# Reshaping a minibinder, one residue at a time

The target is an SCP-like extracellular protein from Catenulispora, possibly one domain of it.

Target sequence: MVAGLAITAPLMTLRAHDEDTVALGPDTPNSSVPTSAGPPSAATPPNAAAKAPALVPSPDPAATTGSRSLPPVSRDATRTPTSALPTRTASTAGSGAPTVQISSDEATSYEAEVVALTNDQRAAHGCPALRDDSRLRAAAVGHSVDMQARDYFDHNTPDGVTPWTRIGAQGYSDPSAENIAKGQPTPQAVVEAWMNSAGHRANILNCSSKAIGVGVQFGPGGPWWTQDFGYS

Starting minibinder: MSKKKKKEKIMTKKELQDFLRKQDPNALVPLDPEKKSSANYMAWQRLLEVFKKQPNGAVTVKQLLKALKNVPDGFEFVVEQEVQ

Here is the predicted structure of the unmutated complex.
């Protein structure tokens, strides 16, 4: 009963089930980090043979200017690193450790491996494989680069650019979803984290999606991951 | 009721639809827009477009049921109700 000041009690309040952002911090909600070979990705990316051909057509050597969300050009591979290689302990790469300069080849290998692992999950759940689409990948790379460069973690840029706008700017008109993550040091860790989150998993397991693009950006506080999906 | 205890329940899209179909179609459901980085972001933004026309960020049950048709089945929602 509400009288006089006349605010009718709502039936319920609805909000998105925020399974917490998939970001490593002191208390990440995803506690199952894979501990497999967890190597720092330096020597031989495990997907060099199988996944590189899927992504090679993209112009992916990364020389970038910070906030590039539009052209699918490159990732900033020439950052000012403090170390050539991360330690082999699975520390959160972006939390206090200096940024390691990672070549664009390694970022491309990580992105291809996320695509492959995503498709492994889809196959295990009865969905068709996604095609790696260079336009979605350019949007995803641009967003990951921008999140690092401007130090934010959100689907929208600080300027209000949405996933629809940045994906559409690459010529892709039918996006279905976007997953983002921060801090997971390997493709295996990030895919596991997304799969342990019901909303992120629903994006991966949407059998109506036909295309995917992945971008990773390294740096202090990262890596930043973006996974874009589309219907066509 | 003494304390305004709030009970939260996580519902799938289907559970939410089934619950809402039993409610007064004109009852109001406010949306809490605070979370900006969730996995549901694009689906949530499509829902929020429905709410641009409503004061106080609330929609009727009828409006919400219509908007939910476009949400993928695996998504979950937090439903917060005050305990009697």
């Amino acid at each position: 009963m509400v009288a006089g000041l006349a605010i009718t009690a709502p039936l319920m309040t609805l909000r998105a089930h925020d399974e917490d952002t998939v970001a490593l911090g002191p208390d990440t909600p995803n506690s199952s980090v894979p501990t497999s070979a967890g190597p720092p990705s330096a020597a031989t990316p495990p997907n060099a043979a199988a996944k590189a051909p899927a992504l090679v057509p993209s112009p992916d050597p990364a020389a970038t200017t910070g906030s590039r969300s539009l052209p699918p050009v490159s990732r900033d591979a020439t950052r000012t690193p403090t170390s050539a290689l991360p330690t082999r302990t699975a520390s959160t790469a972006g939390s206090g450790a200096p940024t390691v300069q990672i070549s664009s080849d390694e970022a491309t290998s990580y992105e291809a491996e996320v695509v492959a692992l995503t498709n492994d999950q889809r196959a295990a759940h009865g969905c068709p494989a996604l095609r790696d689409d260079s336009r979605l990948r350019a949007a995803a790379v641009g967003h990951s680069v921008d999140m690092q460069a401007r130090d934010y973690f959100d689907h929208n840029t600080p300027d209000g650019v949405t996933p629809w706008t940045r994906i559409g700017a690459q010529g892709y008109s039918d996006p279905s979803a976007e997953n983002i993550a921060k801090g997971q040091p390997t493709p295996q860790a990030v895919v596991e984290a997304w799969m342990n989150s019901a909303g992120h998993r629903a994006n991966i397991l949407n059998c109506s999606s036909k295309a995917i693009g992945v971008g990773v950006q390294f740096g202090p506080g990262g890596p930043w991951w973006t996974q874009d999906f589309g219907y066509s | 009721m003494s304390k305004k205890k709030k009970k939260e329940k996580i519902m799938t899209k289907k559970e939410l639809q089934d619950f809402l179909r039993k409610q007064d179609p004109n009852a109001l459901v406010p949306l809490d827009p605070e979370k900006k980085s969730s996995a549901n972001y694009m689906a949530w933004q499509r829902l929020l477009e429905v709410f641009k026309k409503q004061p106080n960020g609330a929609v009727t049950v009828k409006q919400l049921l219509k908007a939910l048709k476009n949400v993928p089945d695996g998504f979950e929602f937090v439903v917060e109700q005050e305990v009697q």

Every structure and every outcome described here comes from a computer model, and none has been checked by experiment.

## M42P in helix 2

Met42 sits in the binder's second helix, where its side chain lies against Pro163, Trp164, Pro175 and Ala177 of the target. What happens if this long, flexible, nonpolar residue becomes a proline?

Predicted affinity falls, and the starting design remains the parent. The model no longer settles on a placement it trusts, so no new contacts can be read for Pro42. Proline is shorter than methionine and fits poorly inside a helix, so the replacement probably costs both reach and helical order.

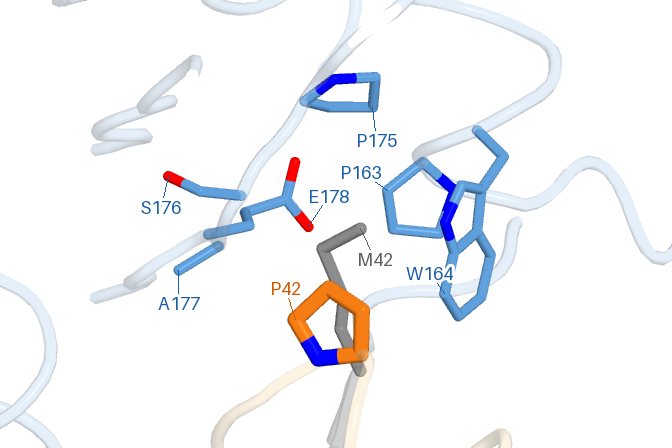
Close-up of M42P, the variant laid onto the parent's pose, with the old side chain gray, the new one orange, and the target's Pro163, Trp164, Pro175, Ser176, Ala177 and Glu178 blue. In every panel, a dashed line is a polar contact in that particular model; a bond that most other predictions lack is treated as absent in the text.

## L31Y in the loop after strand 2

Leu31 lies in a binder loop and rests on the target's Leu14, one nonpolar side chain against another. Would a tyrosine, larger and aromatic but carrying a hydroxyl group, serve as well there?

By the score, the variant is inferior to the parent, which stays unchanged. Tyr31 comes without a reliable predicted pose, so its own contacts remain unknown. The likeliest reason is size: a ring may be too bulky for a spot that leucine fills.

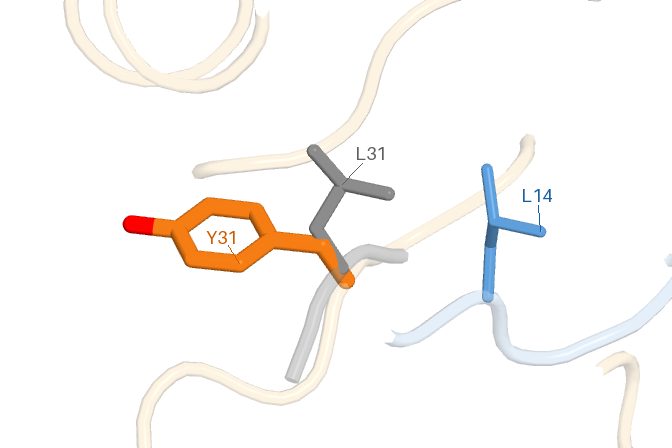
Close-up of L31Y, the variant laid onto the parent's pose, with the target's Leu14.

## L64I in helix 3

Leu64, in the binder's third helix, also touches the target's Leu14. Isoleucine has the same number of atoms and is just as nonpolar, but it branches nearer the backbone. Does so small a change of shape matter?

It does, in the prediction: affinity falls, and the parent keeps Leu64. The variant's pose is too uncertain to show what Ile64 touches. Since greasiness and size are nearly unchanged, the shape of the side chain is the plausible culprit.

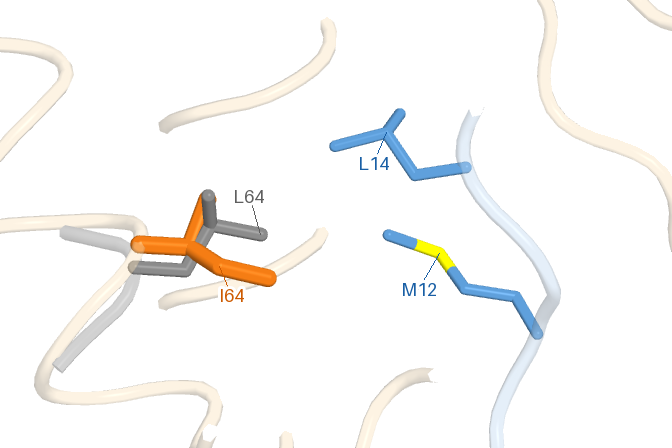
Close-up of L64I, the variant laid onto the parent's pose, with the target's Met12 and Leu14.

## R46P in helix 2

Arg46 is one helical turn beyond Met42, and its long side chain lies against the target's Trp164. What would proline do in its place?

The variant scores as inferior, so Arg46 stays in the parent. Once again the model offers no dependable arrangement of the complex, and Pro46 cannot be assigned any contact. Proline is short and uncharged, so it probably cannot replace what arginine's long, positively charged side chain provides.

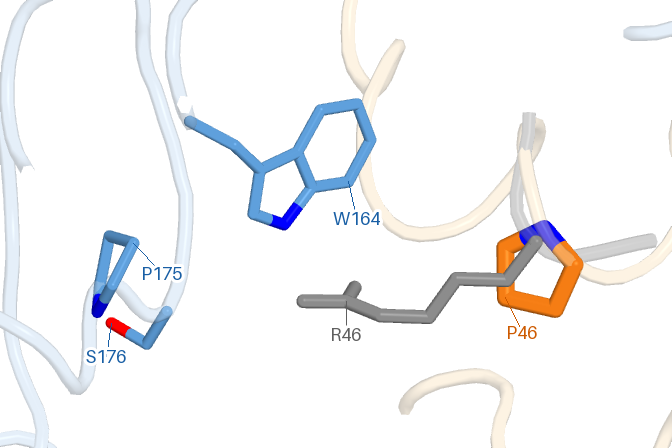
Close-up of R46P, the variant laid onto the parent's pose, with the target's Trp164, Pro175 and Ser176.

## K35E in the loop before helix 2

Lys35 sits in a binder loop close to the target's Arg15, and the two positive charges should repel each other. Could a negatively charged glutamate turn that repulsion into attraction?

Predicted affinity falls instead, and the parent retains its lysine. No trustworthy pose emerges, so there is no sign that Glu35 ever pairs with Arg15. The contacts do not explain this result; it simply shows that matching charges on paper is not always enough.

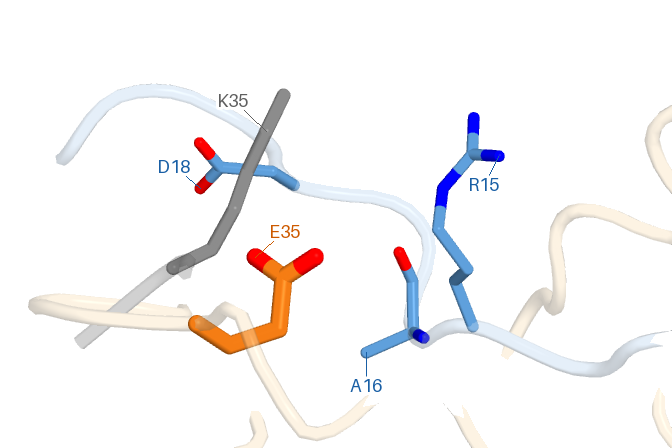
Close-up of K35E, with the target's Arg15, Ala16 and Asp18.

## S38E just before helix 2

Ser38 lies in the same binder loop. Its backbone hydrogen-bonds to the target's His155, while its small side chain has no listed contact of its own. What might a longer, acidic side chain find here?

Predicted affinity rises by a large margin, and the design carrying Glu38 becomes the new parent. The backbone hydrogen bond to His155 survives. In addition, the Glu38 side chain packs against Thr21 and His155 and hydrogen-bonds to both His155 and His200. Glutamate's length and negative charge probably suit a patch containing two histidines.

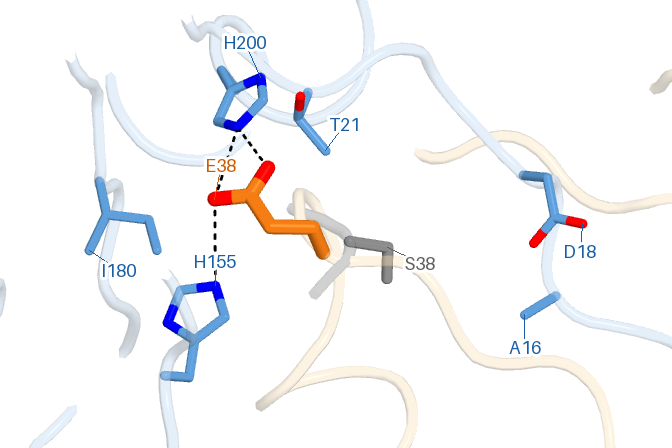
Close-up of S38E, with the target's Ala16, Asp18, Thr21, His155, Ile180 and His200.

## D32W in the loop after strand 2

With Glu38 in place, attention moves to Asp32. Its backbone pairs with that of the target's Leu14, and the residue also lies against Arg15. Can a tryptophan, big and uncharged, take over from this small acid?

The variant is far inferior by the score, and Asp32 stays. The model cannot place the complex with confidence, so Trp32 has no contacts to report. A plausible reading is that tryptophan gives up a negative charge beside Arg15 and brings bulk the loop cannot easily accommodate.

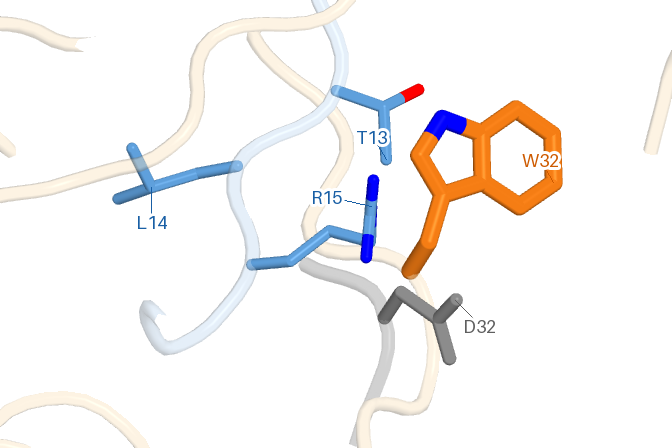
Close-up of D32W, the variant laid onto the parent's pose, with the target's Thr13, Leu14 and Arg15.

## L64T in helix 3

Back at Leu64, still resting on the target's Leu14, the next replacement is threonine. It is smaller than leucine and carries a polar hydroxyl group. How much does this position depend on being nonpolar?

Predicted affinity drops steeply, and the parent is unchanged. No reliable pose supports a contact for Thr64. Isoleucine also lost ground here, though less severely, so the position appears to want leucine's particular shape, with lost size and added polarity as a likely further cost.

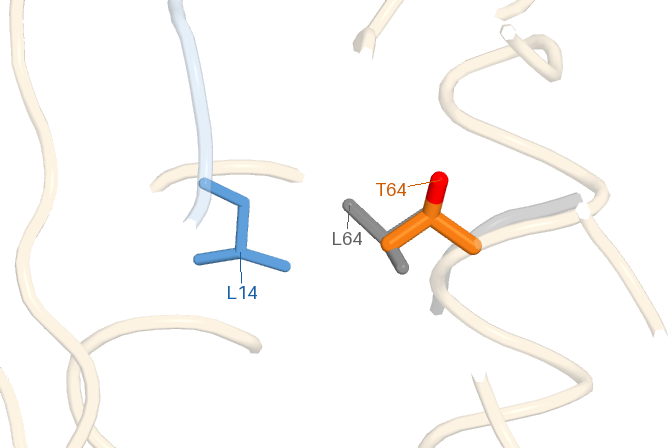
Close-up of L64T, with the target's Leu14.

## R46Y in helix 2

In the present parent, the side chain of Arg46 hydrogen-bonds to the backbone of the target's Ser176. Tyrosine is also large and can also form hydrogen bonds, but it has no positive charge. Is that a fair exchange?

The prediction says no: the variant falls far behind the parent, which keeps Arg46. Its pose is not dependable enough to show where Tyr46 goes. Proline failed to match arginine here too, and neither replacement offers a long, positively charged side chain, which may be what the site needs.

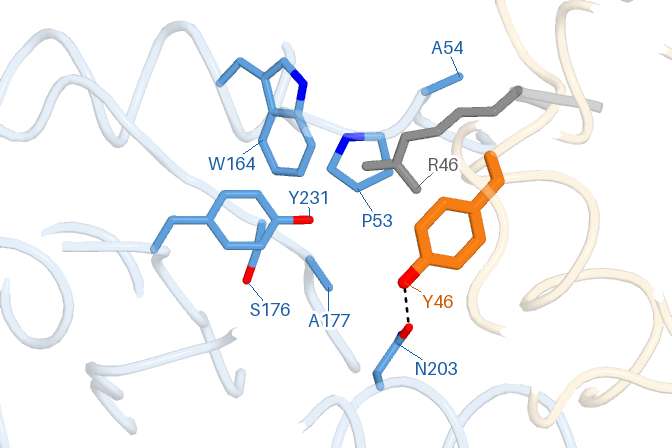
Close-up of R46Y, with the target's Pro53, Ala54, Trp164, Ser176, Ala177, Asn203 and Tyr231.

## Q23R in the loop after helix 1

Gln23 belongs to a binder loop at another edge of the interface, where it packs against the target's Leu11. What if this neutral polar residue becomes a longer, positively charged arginine?

Predicted affinity falls sharply, so Gln23 is kept. Arg23 no longer packs on Leu11 and makes only slight contact with Met12. Nearby, the binder's Leu16 loses its contact with Met12, Ala27 its contact with Leu11, and Leu28 its backbone hydrogen bond to Leu11; Leu31 does gain contact with Leu14. A charged side chain is probably a poor partner for such a nonpolar stretch of target.

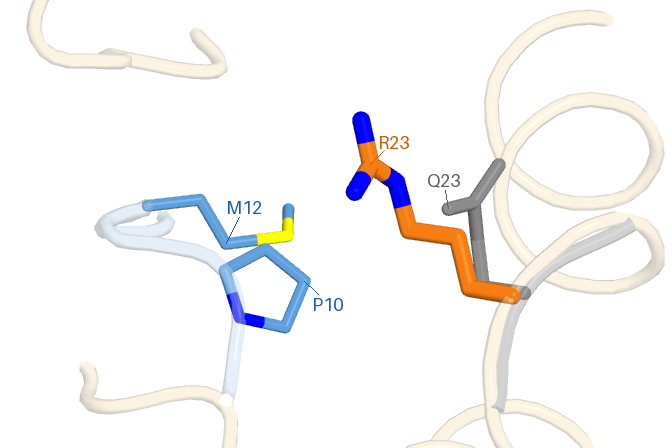
Close-up of Q23R, the old binder laid onto the new pose, with the target's Pro10 and Met12.

## W44L in helix 2

Trp44 lies in the second helix and covers the target's Arg15 and Ala16. Leucine would stay nonpolar but give up the broad aromatic surface. Is greasiness alone sufficient?

Apparently not. The variant is far inferior by the score, and the parent holds on to Trp44. Without a convincing pose, nothing can be said about what Leu44 meets. The missing aromatic bulk is the simplest explanation.

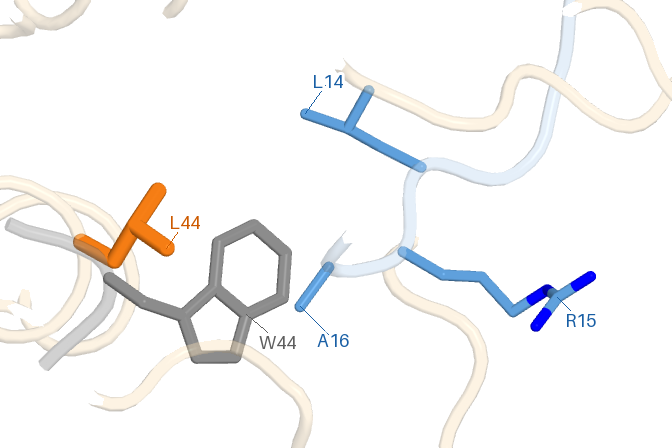
Close-up of W44L, the variant laid onto the parent's pose, with the target's Leu14, Arg15 and Ala16.

## E38D just before helix 2

Glu38, now part of the parent, packs on Thr21 and His155, hydrogen-bonds to His155 through both backbone and side chain, and reaches His200 as well. Aspartate keeps the negative charge but is shorter by one carbon. Does that carbon count?

Predicted affinity falls a long way, and Glu38 remains. Asp38 keeps its packing on Thr21 and both kinds of hydrogen bond to His155, but loses the packing on His155 and the hydrogen bond to His200. Elsewhere, the binder's Leu16 gains contact with Leu14. The shorter side chain probably falls short of His200, so charge without reach seems insufficient.

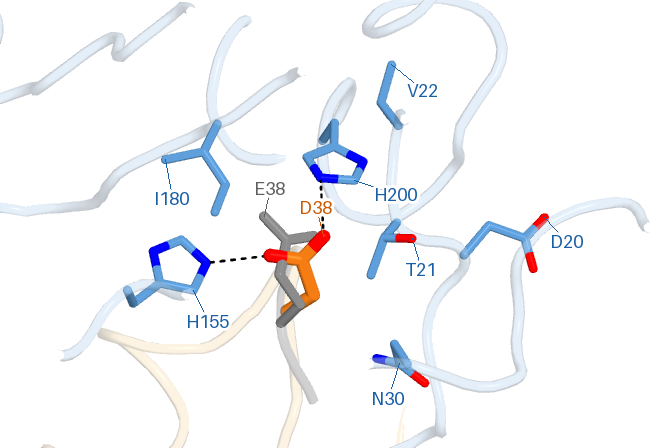
Close-up of E38D, with the target's Asp20, Thr21, Val22, Asn30, His155, Ile180 and His200.

## Q45E in helix 2

Gln45 packs on the target's Trp164 from the second helix. Glutamate is almost the same size and shape, but negatively charged. What does the added charge change?

Predicted affinity rises, and Glu45 joins Glu38 in the new parent. Glu45 still packs on Trp164, just as glutamine did. The only other listed change is a loss, as the binder's Lys35 no longer packs on Arg15. These contacts do not account for the gain, so its cause stays open.

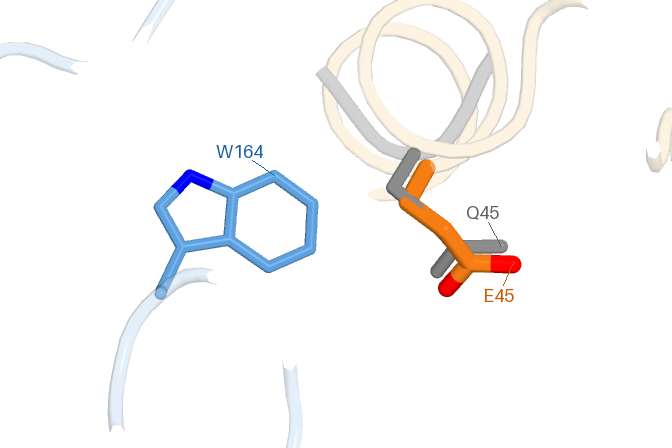
Close-up of Q45E, with the target's Trp164.

## W44Q in helix 2

Trp44 still covers the target's Arg15 and Ala16. This time the replacement is glutamine, which is polar and much smaller. Could hydrogen-bonding ability make up for the lost ring?

The score puts the variant far below its parent, and Trp44 stays. Gln44 touches Ala16 but no longer Arg15. Several contacts appear elsewhere: the binder's Leu31 on Leu14, Lys35 on Arg15, and a backbone hydrogen bond between Glu76 and His17. They do not rescue the prediction. Leucine and glutamine both lack tryptophan's large aromatic surface, which fits the poor showing of each.

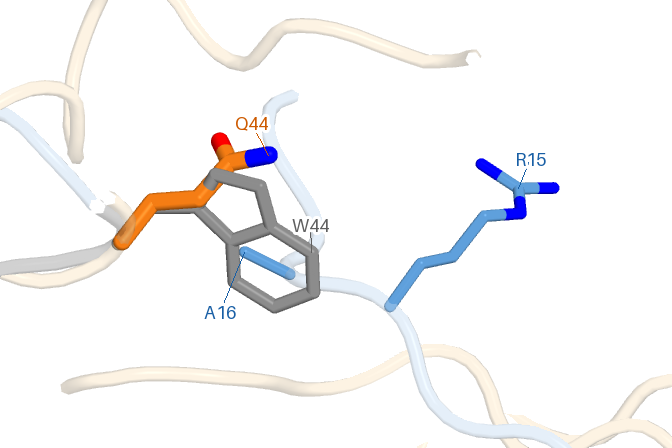
Close-up of W44Q, with the target's Arg15 and Ala16.

## I10L in strand 1

Ile10 is in the binder's first strand, packed on the target's His17. Leucine is equally nonpolar and equally large, with its branch one carbon farther out. Does shape matter here as it seems to at Leu64?

Predicted affinity stays about level, and the parent keeps Ile10. Leu10 packs on His17 just as isoleucine does. This position seems to ask for a nonpolar side chain of this size without being particular about its branching.

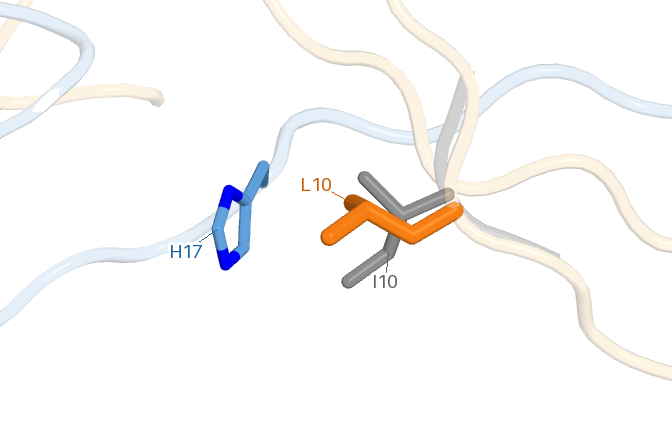
Close-up of I10L, with the target's His17.

## F77V in strand 4

Phe77, in the binder's fourth strand, packs on the target's Leu14. Valine is also nonpolar but much smaller. Does trimming the ring leave a gap, or does something else move in?

Predicted affinity rises, and Val77 joins Glu38 and Glu45 in the parent. Val77 still packs on Leu14, and the binder's Phe51, from helix 2, now packs there too. The smaller side chain may make room for Phe51, leaving Leu14 well covered.

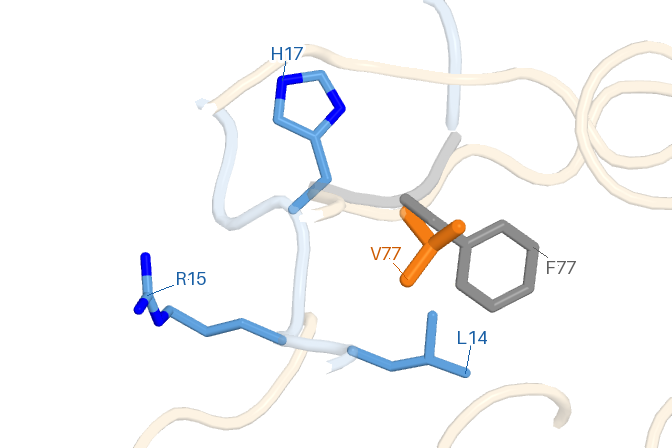
Close-up of F77V, with the target's Leu14, Arg15 and His17.

## V61M in helix 3

Val61, in the third helix, makes only marginal contact with the target's Leu11. Methionine is longer and still nonpolar. Will the extra reach pay off?

It gains contacts yet loses ground: the variant is inferior by the score, and Val61 stays. Met61 packs on both Leu11 and Met12, but the binder's Ala27 and Val29 lose their packing on Leu11, and Leu28 loses its backbone hydrogen bond there. The larger side chain probably disturbs neighbors that were already well placed.

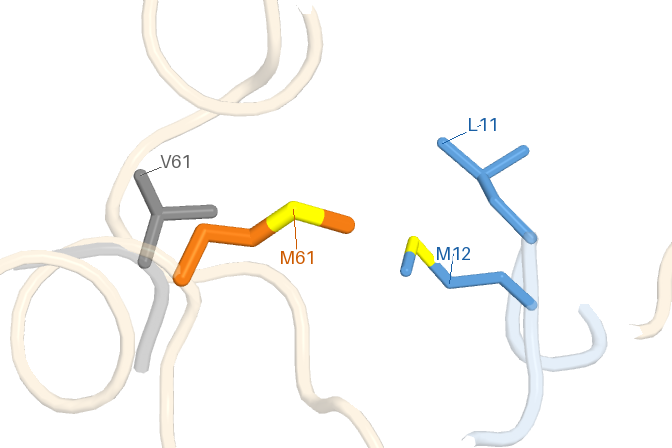
Close-up of V61M, with the target's Leu11 and Met12.

## Y41S at the start of helix 2

Tyr41 packs on the target's His155 and Pro163, and its side chain hydrogen-bonds to Asn156. Serine keeps a hydroxyl group but loses the whole ring. Is the hydroxyl enough?

Predicted affinity falls steeply, and the parent keeps Tyr41. The model finds no placement it can stand behind, so Ser41 has no contacts to describe. Serine is probably too small to replace the tyrosine's aromatic surface.

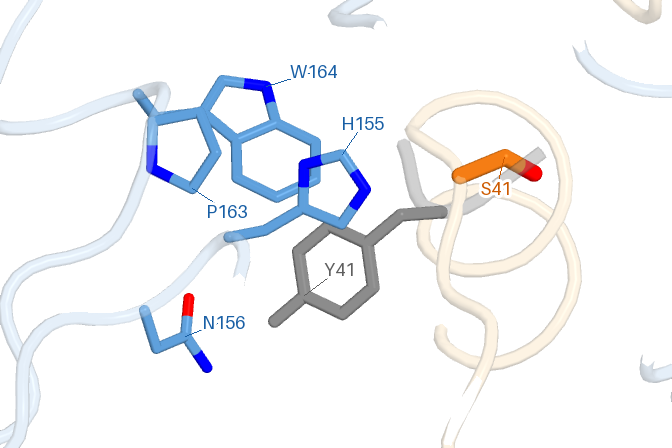
Close-up of Y41S, the variant laid onto the parent's pose, with the target's His155, Asn156, Pro163 and Trp164.

## The best design

The best design overall carries S38E, Q45E and F77V, and its predicted affinity is far above that of the starting binder.

Best binder: MSKKKKKEKIMTKKELQDFLRKQDPNALVPLDPEKKSEANYMAWERLLEVFKKQPNGAVTVKQLLKALKNVPDGFEVVVEQEVQ

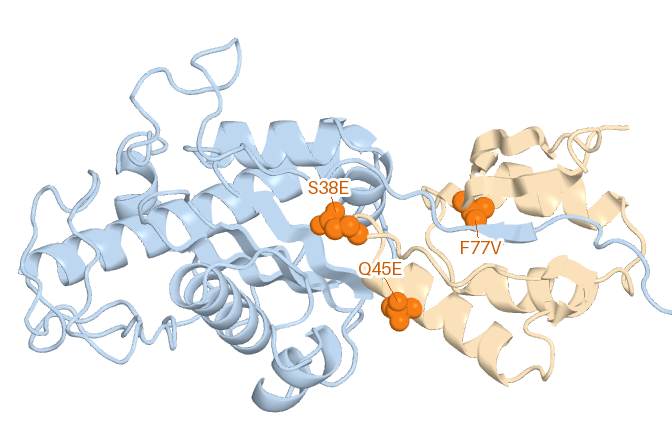
The whole final complex, with the target pale blue, the binder pale orange, and the side chains that differ from the start shown as orange spheres.

## What this target wants from a binder

The predictions favor a glutamate at binder position 38, where it can reach the target's His155 and His200. Serine and aspartate both fall well short of it, so negative charge and length seem to matter together.

Along helix 2, they favor large side chains that cover the target: Tyr41 over His155 and Pro163, and Trp44 over Arg15 and Ala16. Small or non-aromatic replacements there are best avoided. Arginine is preferred at 46 over proline and tyrosine. Met42 also looks worth keeping, though only proline was tried. Glutamate is favored over glutamine at 45, for reasons the contacts do not reveal.

Around the target's Leu14, the predictions favor nonpolar side chains of the right size: leucine at 31 and 64, and valine rather than phenylalanine at 77. At position 10, facing His17, isoleucine and leucine do equally well.

Near the target's Leu11 and Met12, caution pays. Gln23 is favored over a charged arginine, and Val61 over a larger methionine, since both replacements come with lost contacts nearby. Beside Arg15, Asp32 is favored over bulky, uncharged tryptophan, yet glutamate at 35 does not help, so opposite charge alone is no guarantee. A new contact is worth having, the predictions suggest, only when the contacts around it survive.